# Mutating a nanobody against a DUF2442 domain-containing protein

The target is a DUF2442 domain-containing protein from the Terrabacteria group.

Target sequence: MSSSIVHHPNSPPKATSARVSDEHLVVVLADGRELTVPLAWFDWLASAAPAQRVDLEIVEGGHGIWWPSLDDGLSVAGLMGVSEGD

Starting nanobody, numbered sequentially along the chain: QVQLVESGGGLVQAGGSLRLSCAASGFTFGNWWFAWYRQAPGKEREWVAAIFTGVGSTRYADSVKGRFTISRDNAKNTVYLQMNSLKPEDTAVYYCNVAEDQGNRFSKMYWGQGTQVTVSA

The two are predicted to dock like this:
């Protein structure tokens, strides 16, 4: 087996984009998957005005989703139940 | 309150090296993402590298892989970006940022004021 099998922390998939509807957050991942979660899981996001919810950006090289007007965001690894290496 | 102070920028010839520092203060140790971004005149801000406070996992933009190394000194609460084999295209203001990682929540993003890196041909 090549040296590529070493004891590394898992590398979470990277987000390339995300979108928000009235009830869901959809995250598009670089590996071709889409992750859909209910907005209701995140009180701070679900209670925000619709204009604030759609005002998001992909940050940290695809590892985070940030809502500037809310001063808050989501970890892509956290949404998928994996750690960023902790 | 959280403060980030970048240093180590300057003028260097192509092929040269610089080491940037980001000294952080005003927060309690925990799980944090530290990252470097850069912005050249007339361009959008671009993510460069990131490091987590835990096991020290690192991530790099493709444009800098093999040339830049991000690292952290936990005792000094300082993050470094070692930049080798610099190119004129690396010319930019470099910003440090930090965010608290609480599992699936990514909160309280803070930015430094930036340090200029200029790479001459």
């Amino acid at each position: 087996m090549s040296s590529s099998i070493v004891h590394h922390p898992n590398s979470p998939p990277k987000a390339t984009s995300a979108r928000v509807s009235d009830e869901h957050l959809v995250v598009v991942l670089a590996d071709g998957r889409e992750l859909t979660v209910p907005l209701a899981w995140f009180d701070w996001l679900a209670s925000a005005a619709p204009a604030q919810r759609v005002d998001l950006e992909i940050v940290e090289g695809g590892h985070g989703i940030w809502w500037p007007s809310l001063d808050d965001g989501l970890s892509v690894a956290g949404l998928m139940g994996v750690s960023e290496g902790d | 309150q959280v403060q980030l102070v970048e240093s180590g920028g300057g003028l260097v010839q192509a092929g040269g090296s610089l080491r940037l520092s980001c000294a952080a203060s005003g927060f309690t140790f925990g799980n944090w993402w530290f990252a470097w971004y850069r912005q050249a005149p007339g361009k959008e801000r671009e993510w460069v590298a990131a490091i987590f406070t835990g096991v020290g996992s690192t991530r790099y933009a493709d444009s800098v892989k093999g040339r830049f190394t991000i690292s952290r000194d936990n005792a000094k609460n300082t993050v470094y970006l070692q930049m080798n084999s610099l190119k004129p295209e690396d010319t930019a203001v470099y910003y440090c940022n930090v965010a608290e990682d609480q599992g699936n929540r990514f909160s309280k993003m803070y930015w430094g004021q930036g340090t200029q890196v200029t790479v001459s041909a």

All structures and binding outcomes here are computed predictions, with no measurements behind them.

## Trial 1

In the binder's CDR2, F52 rests against target E84 and V55 against target G85. In CDR3, F106 contacts target V59, E60, G64, W66, G73 and L74. What does F52S+V55G+F106I do?

Predicted binding is greatly improved, and this variant becomes the working design. S52 hydrogen-bonds to target D86, which G55 only grazes. I106 lies against target W66, G73, L74 and S75, keeping a backbone hydrogen bond to G73. Elsewhere, binder W33 and Y37 gain hydrogen bonds to target H63 and E60, respectively, and binder A50 meets E60. Smaller side chains may let the nanobody settle closer, though no single mutation can take the credit.

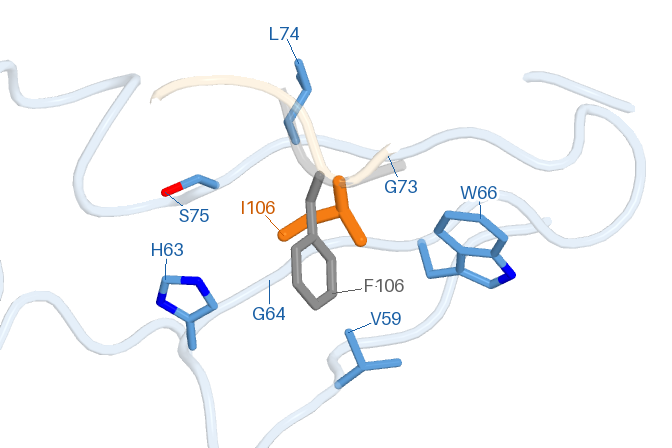
F106I, with the old side chain gray, the new one orange and target residues, including W66, G73 and L74, blue. Here and below, any dashes link polar atoms that lie close in one sampled model; the description keeps to bonds found in a majority of the models.

## Trial 2

Binder G54 hydrogen-bonds through its backbone to target D86, A99 touches target E60, and E100 has no lasting contact. How does G54L+A99Q+E100K fare?

Predicted affinity is far lower, and no reliable binding pose emerges. Glutamine might crowd target E60, or the charge reversal might disturb CDR3, but there are no contacts to check either idea against.

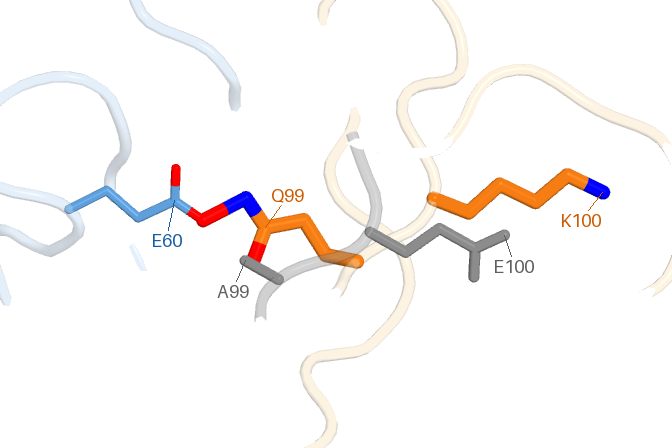
A99Q and E100K beside target E60.

## Trial 3

Binder M109 lies against target V59 and W66, while G54 bonds to target D86. What follows from G54L+M109R?

The pair is computed to be unfavorable. L54 keeps the backbone bond and packs against target D86, which also gains a hydrogen bond from binder T53. R109 retains methionine's partners and forms a salt bridge with target E60, but binder A99 loses contact with E60. Placing a charge beside hydrophobic residues may cost more than the salt bridge returns.

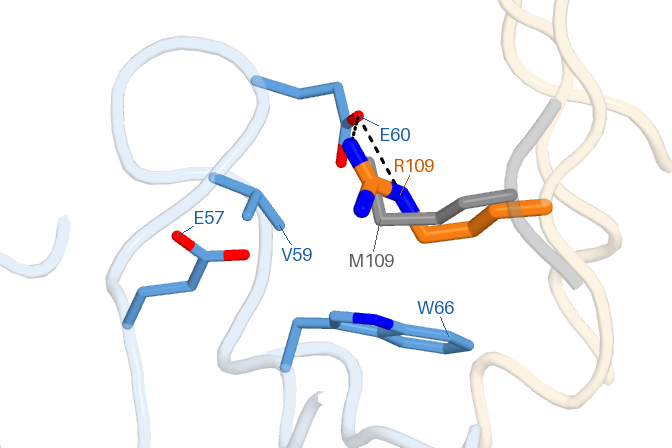
M109R with target E57, V59, E60 and W66.

## Trial 4

Binder A99 sits against target E60, and M109 against target V59 and W66. Does A99Q+M109R help or hurt?

Predicted affinity decreases. Q99 still touches target E60, and R109 bridges to it while keeping its other partners. Binder T53 and S57 gain interactions with target D86 and E84, respectively. These contacts do not explain the decline, although the arginine is shared with trial 3.

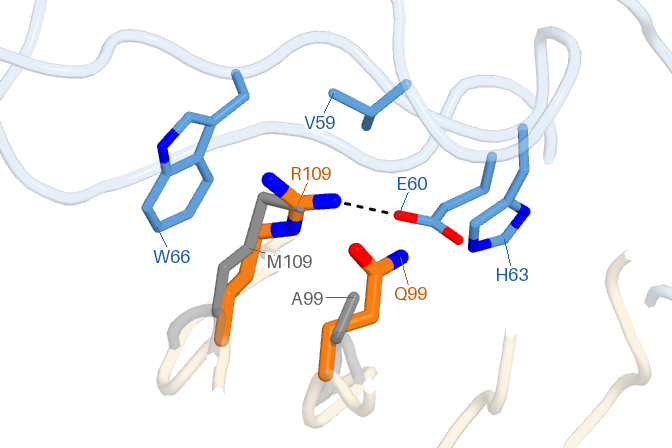
A99Q and M109R near target V59, E60, H63 and W66.

## Trial 5

Binder T53 makes a backbone hydrogen bond to target D86, and I106 nestles among target W66, G73, L74 and S75. What is the effect of T53N+I106T?

It is predicted to be strongly deleterious, and the complex cannot be modelled with confidence. Threonine branches like isoleucine but is smaller and polar, so it may cover this hydrophobic patch poorly. T53N could also contribute.

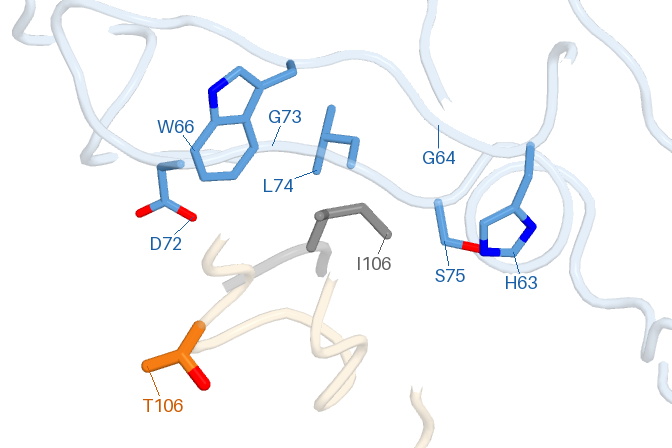
I106T overlaid on the working design's pose, near target W66, G73, L74 and S75.

## Trial 6

Binder R105 forms a salt bridge with target D72, next to I106 on the target's W66 patch. How does R105M+I106M compare with the working design?

Predicted binding is sharply reduced, with no dependable pose. Methionine cannot replace the charge at 105, and at 106 it is more flexible than isoleucine. Either change could loosen CDR3's hold on the target strand.

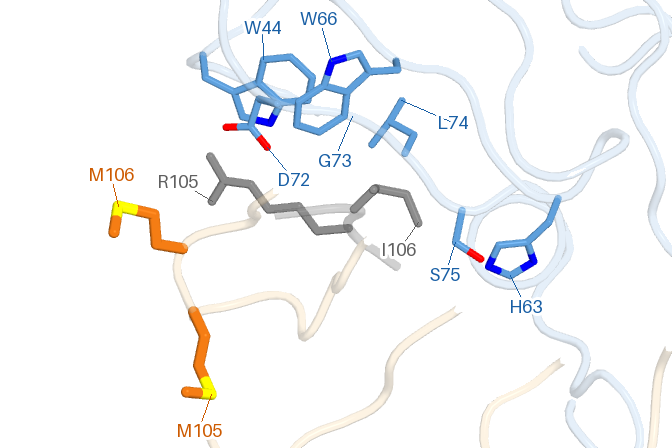
R105M and I106M overlaid on the working design's pose, near target W44, W66, D72 and L74.

## Trial 7

Binder S107 only brushes target W66, D71 and D72, whereas M109 rests on target V59 and W66. What happens with S107T+M109R?

Predicted affinity is lower. T107 stays as peripheral as serine, and R109 again pairs with target E60. Binder W33 loses its hydrogen bond to target H63, and A99 its contact with target E60. Arginine may be unsettling its neighbors at the interface.

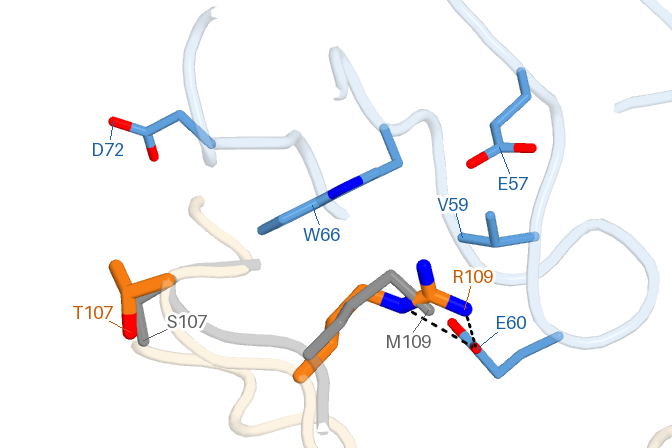
S107T and M109R with target V59, E60, W66 and D72.

## Trial 8

The backbone of binder T53 bonds to target D86, and R105 pairs with target D72. What comes of making both aromatic, with T53Y+R105F?

The change is computed to be highly unfavorable, leaving the binder's placement uncertain. Phenylalanine cannot form a salt bridge, and tyrosine might crowd the CDR2 turn. The two effects cannot be separated here.

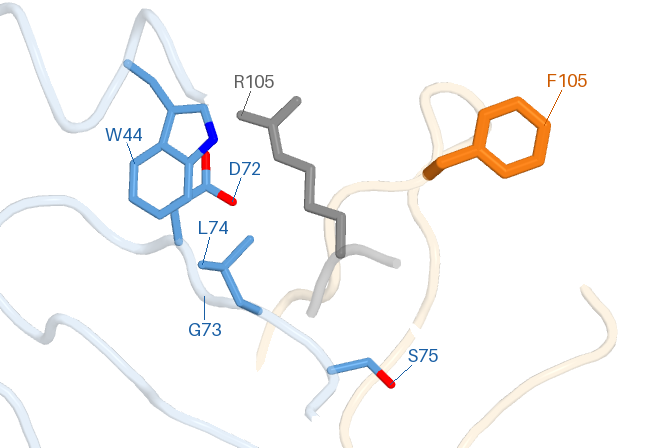
R105F overlaid on the working design's pose, near target W44 and D72.

## Trial 9

In CDR1, binder W33 lies against target H63 and E84 and hydrogen-bonds to H63. S107 skims target W66, D71 and D72. How does W33D+S107T turn out?

Predicted affinity decreases steeply, and no trustworthy pose is found. Since trial 7 keeps a pose with T107, W33D is the likelier cause: it removes a broad ring and brings a negative charge near target E60 and E84.

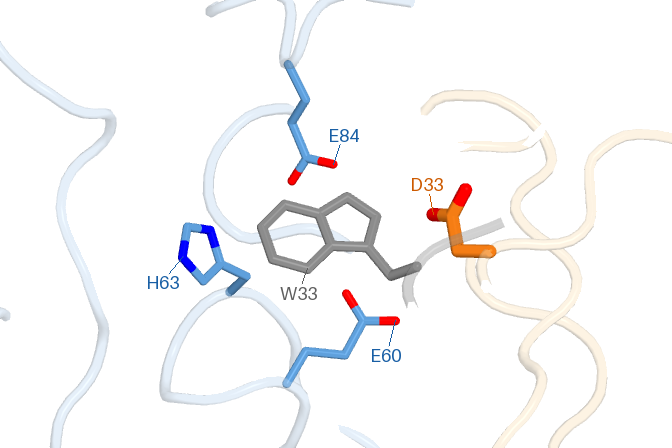
W33D with target E60, H63 and E84.

## Trial 10

Binder W33 covers target H63 and E84, and I106 covers target W66 and G73 through S75. What does W33T+I106K bring?

Predicted binding is greatly reduced. K106 keeps the backbone bond to target G73 and reaches target E60 for a salt bridge, but T33 makes only a glancing contact with E60. Binder Y37 and A50 lose interactions with that glutamate, and binder D101 ends up near the like-charged target E84. New hydrogen bonds from binder S57 and R59 apparently cannot offset a lost ring and a charge in the hydrophobic patch.

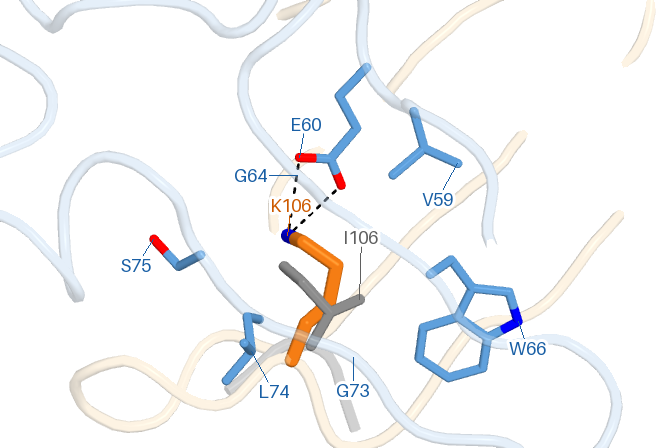
I106K among target E60, W66, G73 and L74.

## Trial 11

Binder G56 offers a backbone hydrogen bond to target D86, and R105 a salt bridge to target D72. What is the result of G56D+R105G?

This pair is predicted to be severely deleterious and yields no credible complex. Both mutations make the binder more negative opposite an aspartate, which plausibly works against binding. Glycine may also make CDR3 floppier.

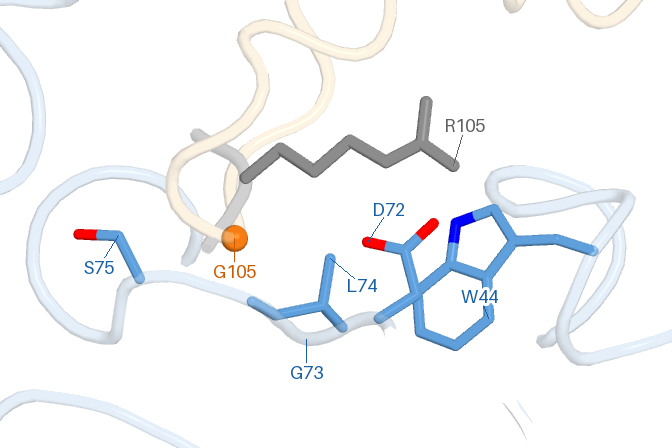
R105G near target W44, D72 and G73.

## Trial 12

Binder W33 contacts target H63 and E84, S107 lightly meets target W66, D71 and D72, and M109 contacts target V59 and W66. How does W33E+S107T+M109R perform?

Predicted affinity is much lower, with no reliable pose. Trial 7 has the same mutations apart from W33E and keeps its pose with a smaller loss. The extra damage thus points to glutamate, probably through lost ring packing and repulsion from nearby acids.

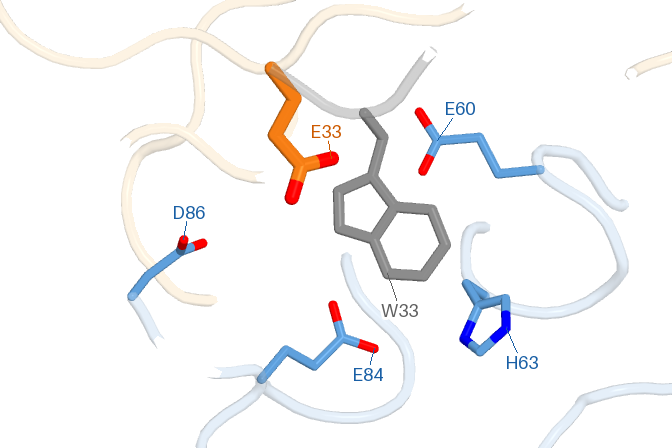
W33E with target E60, H63, E84 and D86.

## Trial 13

Binder G54 bonds to target D86, S107 grazes the area around target D72, and M109 rests on target V59 and W66. What about G54L+S107T+M109R?

The combination is computed to be unfavorable. L54 adds packing against target D86, and T107 remains marginal. R109 bridges to target E60 while binder A99 loses touch with it. Every variant containing M109R has fallen behind, which implicates the arginine, although it is never tested alone.

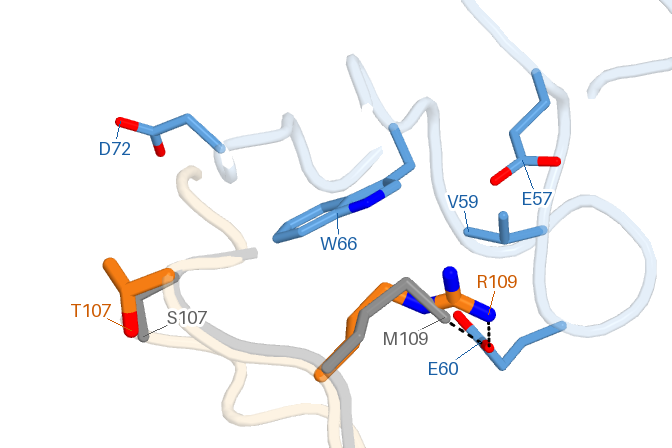
S107T and M109R beside target V59, E60, W66 and D72.

## Trial 14

Binder R105 pairs with target D72, which S107 only just reaches. Where does R105S+S107T lead?

Predicted binding is heavily reduced, and the pose becomes uncertain. Serine is short and uncharged, so loss of the salt bridge is a likely reason. That reading also fits the variants with methionine, phenylalanine or glycine at 105.

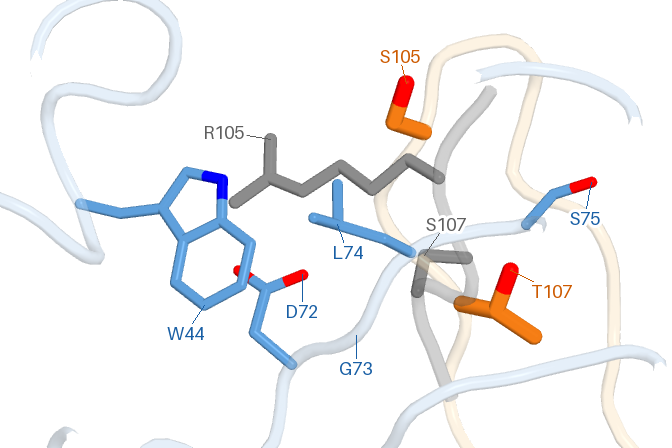
R105S and S107T overlaid on the working design's pose, near target W44 and D72.

## Trial 15

Binder S57 brushes target E84 and D86, R105 pairs with target D72, and M109 touches target V59 and W66. What does S57P+R105G+M109I do?

Predicted affinity decreases greatly, and no convincing pose remains. The missing arginine is again a suspect, though proline could distort CDR2 and a branched isoleucine could fit poorly at 109.

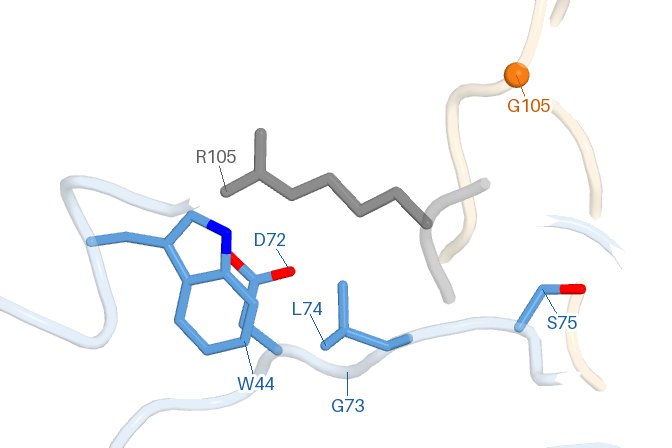
R105G overlaid on the working design's pose, near target W44, D72 and S75.

## Trial 16

Binder F34 has no stable contact with the target, and G54 bonds through its backbone to target D86. How does F34A+G54L fare?

The pair is predicted to be beneficial, and both mutations join the working design. L54 keeps the backbone bond and packs against target D86, binder T53 gains a hydrogen bond to D86, and A34 faintly touches target E60. A closer wrap around D86 may help, but the same gains appear in trial 3, where G54L accompanies M109R and predicted affinity falls. F34A might act indirectly by shifting nearby loops, so the credit cannot be divided.

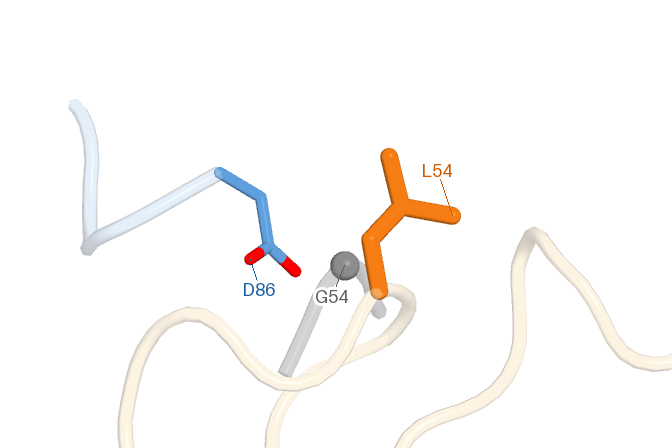
G54L beside target D86.

## Trial 17

Binder W33 now lies against target E60, H63 and E84 and hydrogen-bonds to H63. S57 skims target E84, G85 and D86. What follows from W33R+S57T?

Predicted binding is reduced. R33 forms a salt bridge with target E60, and T57 hydrogen-bonds to the backbone of target E84. However, the ring's contacts with H63 and E84 disappear, and binder Y37 and A50 lose interactions with E60. A positive charge may suit this acidic area better than a negative one, yet seems no substitute for tryptophan's shape.

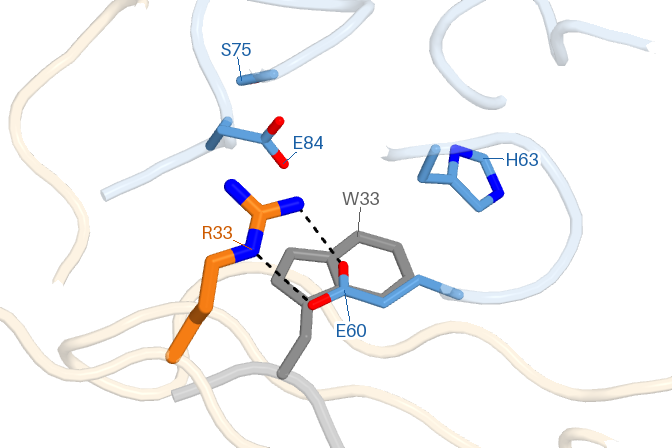
W33R with target E60, H63, S75 and E84.

## What the predictions favor

The best design overall comes from trial 16 and carries F34A+F52S+G54L+V55G+F106I. Its predicted affinity is far higher than the starting nanobody's, and its interface is modelled with moderate confidence.

Final sequence: QVQLVESGGGLVQAGGSLRLSCAASGFTFGNWWAAWYRQAPGKEREWVAAISTLGGSTRYADSVKGRFTISRDNAKNTVYLQMNSLKPEDTAVYYCNVAEDQGNRISKMYWGQGTQVTVSA

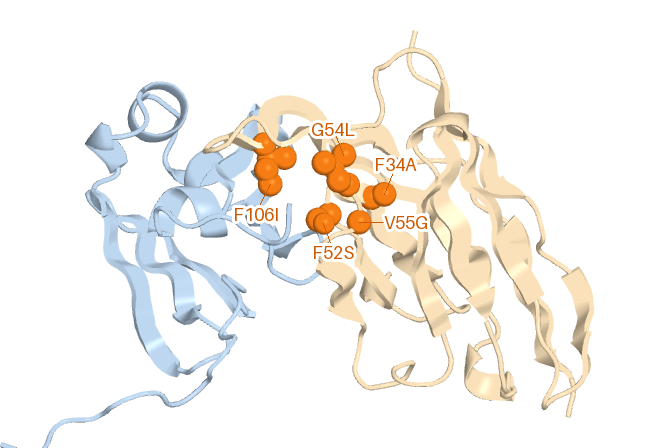
The final complex, with the target pale blue, the binder pale orange and side chains that differ from the start as orange spheres.

Because the mutations come in groups, preferences at single positions are inferences. In CDR3, the predictions favor arginine at 105 to pair with target D72, hydrophobic isoleucine at 106 against target W66 and L74, and uncharged methionine at 109 over target V59 and W66. Backbone hydrogen bonds from binder N104 and I106 tie this loop to target S75 and G73.

In CDR1, they favor tryptophan at 33 for both packing and hydrogen bonding with target H63, while binder Y37, A50 and A99 hold target E60. In CDR2, they favor small residues at 52 and 55, in a turn that surrounds target D86 with hydrogen bonds. Leucine at 54 is favored together with alanine at 34.

The predictions argue against acidic residues facing this acidic surface, against removing R105 or W33, and against polar or charged side chains at 106 and 109. A new salt bridge is not enough on its own: every variant that makes one to target E60, whether from binder position 33, 106 or 109, has lower predicted affinity than the design it comes from.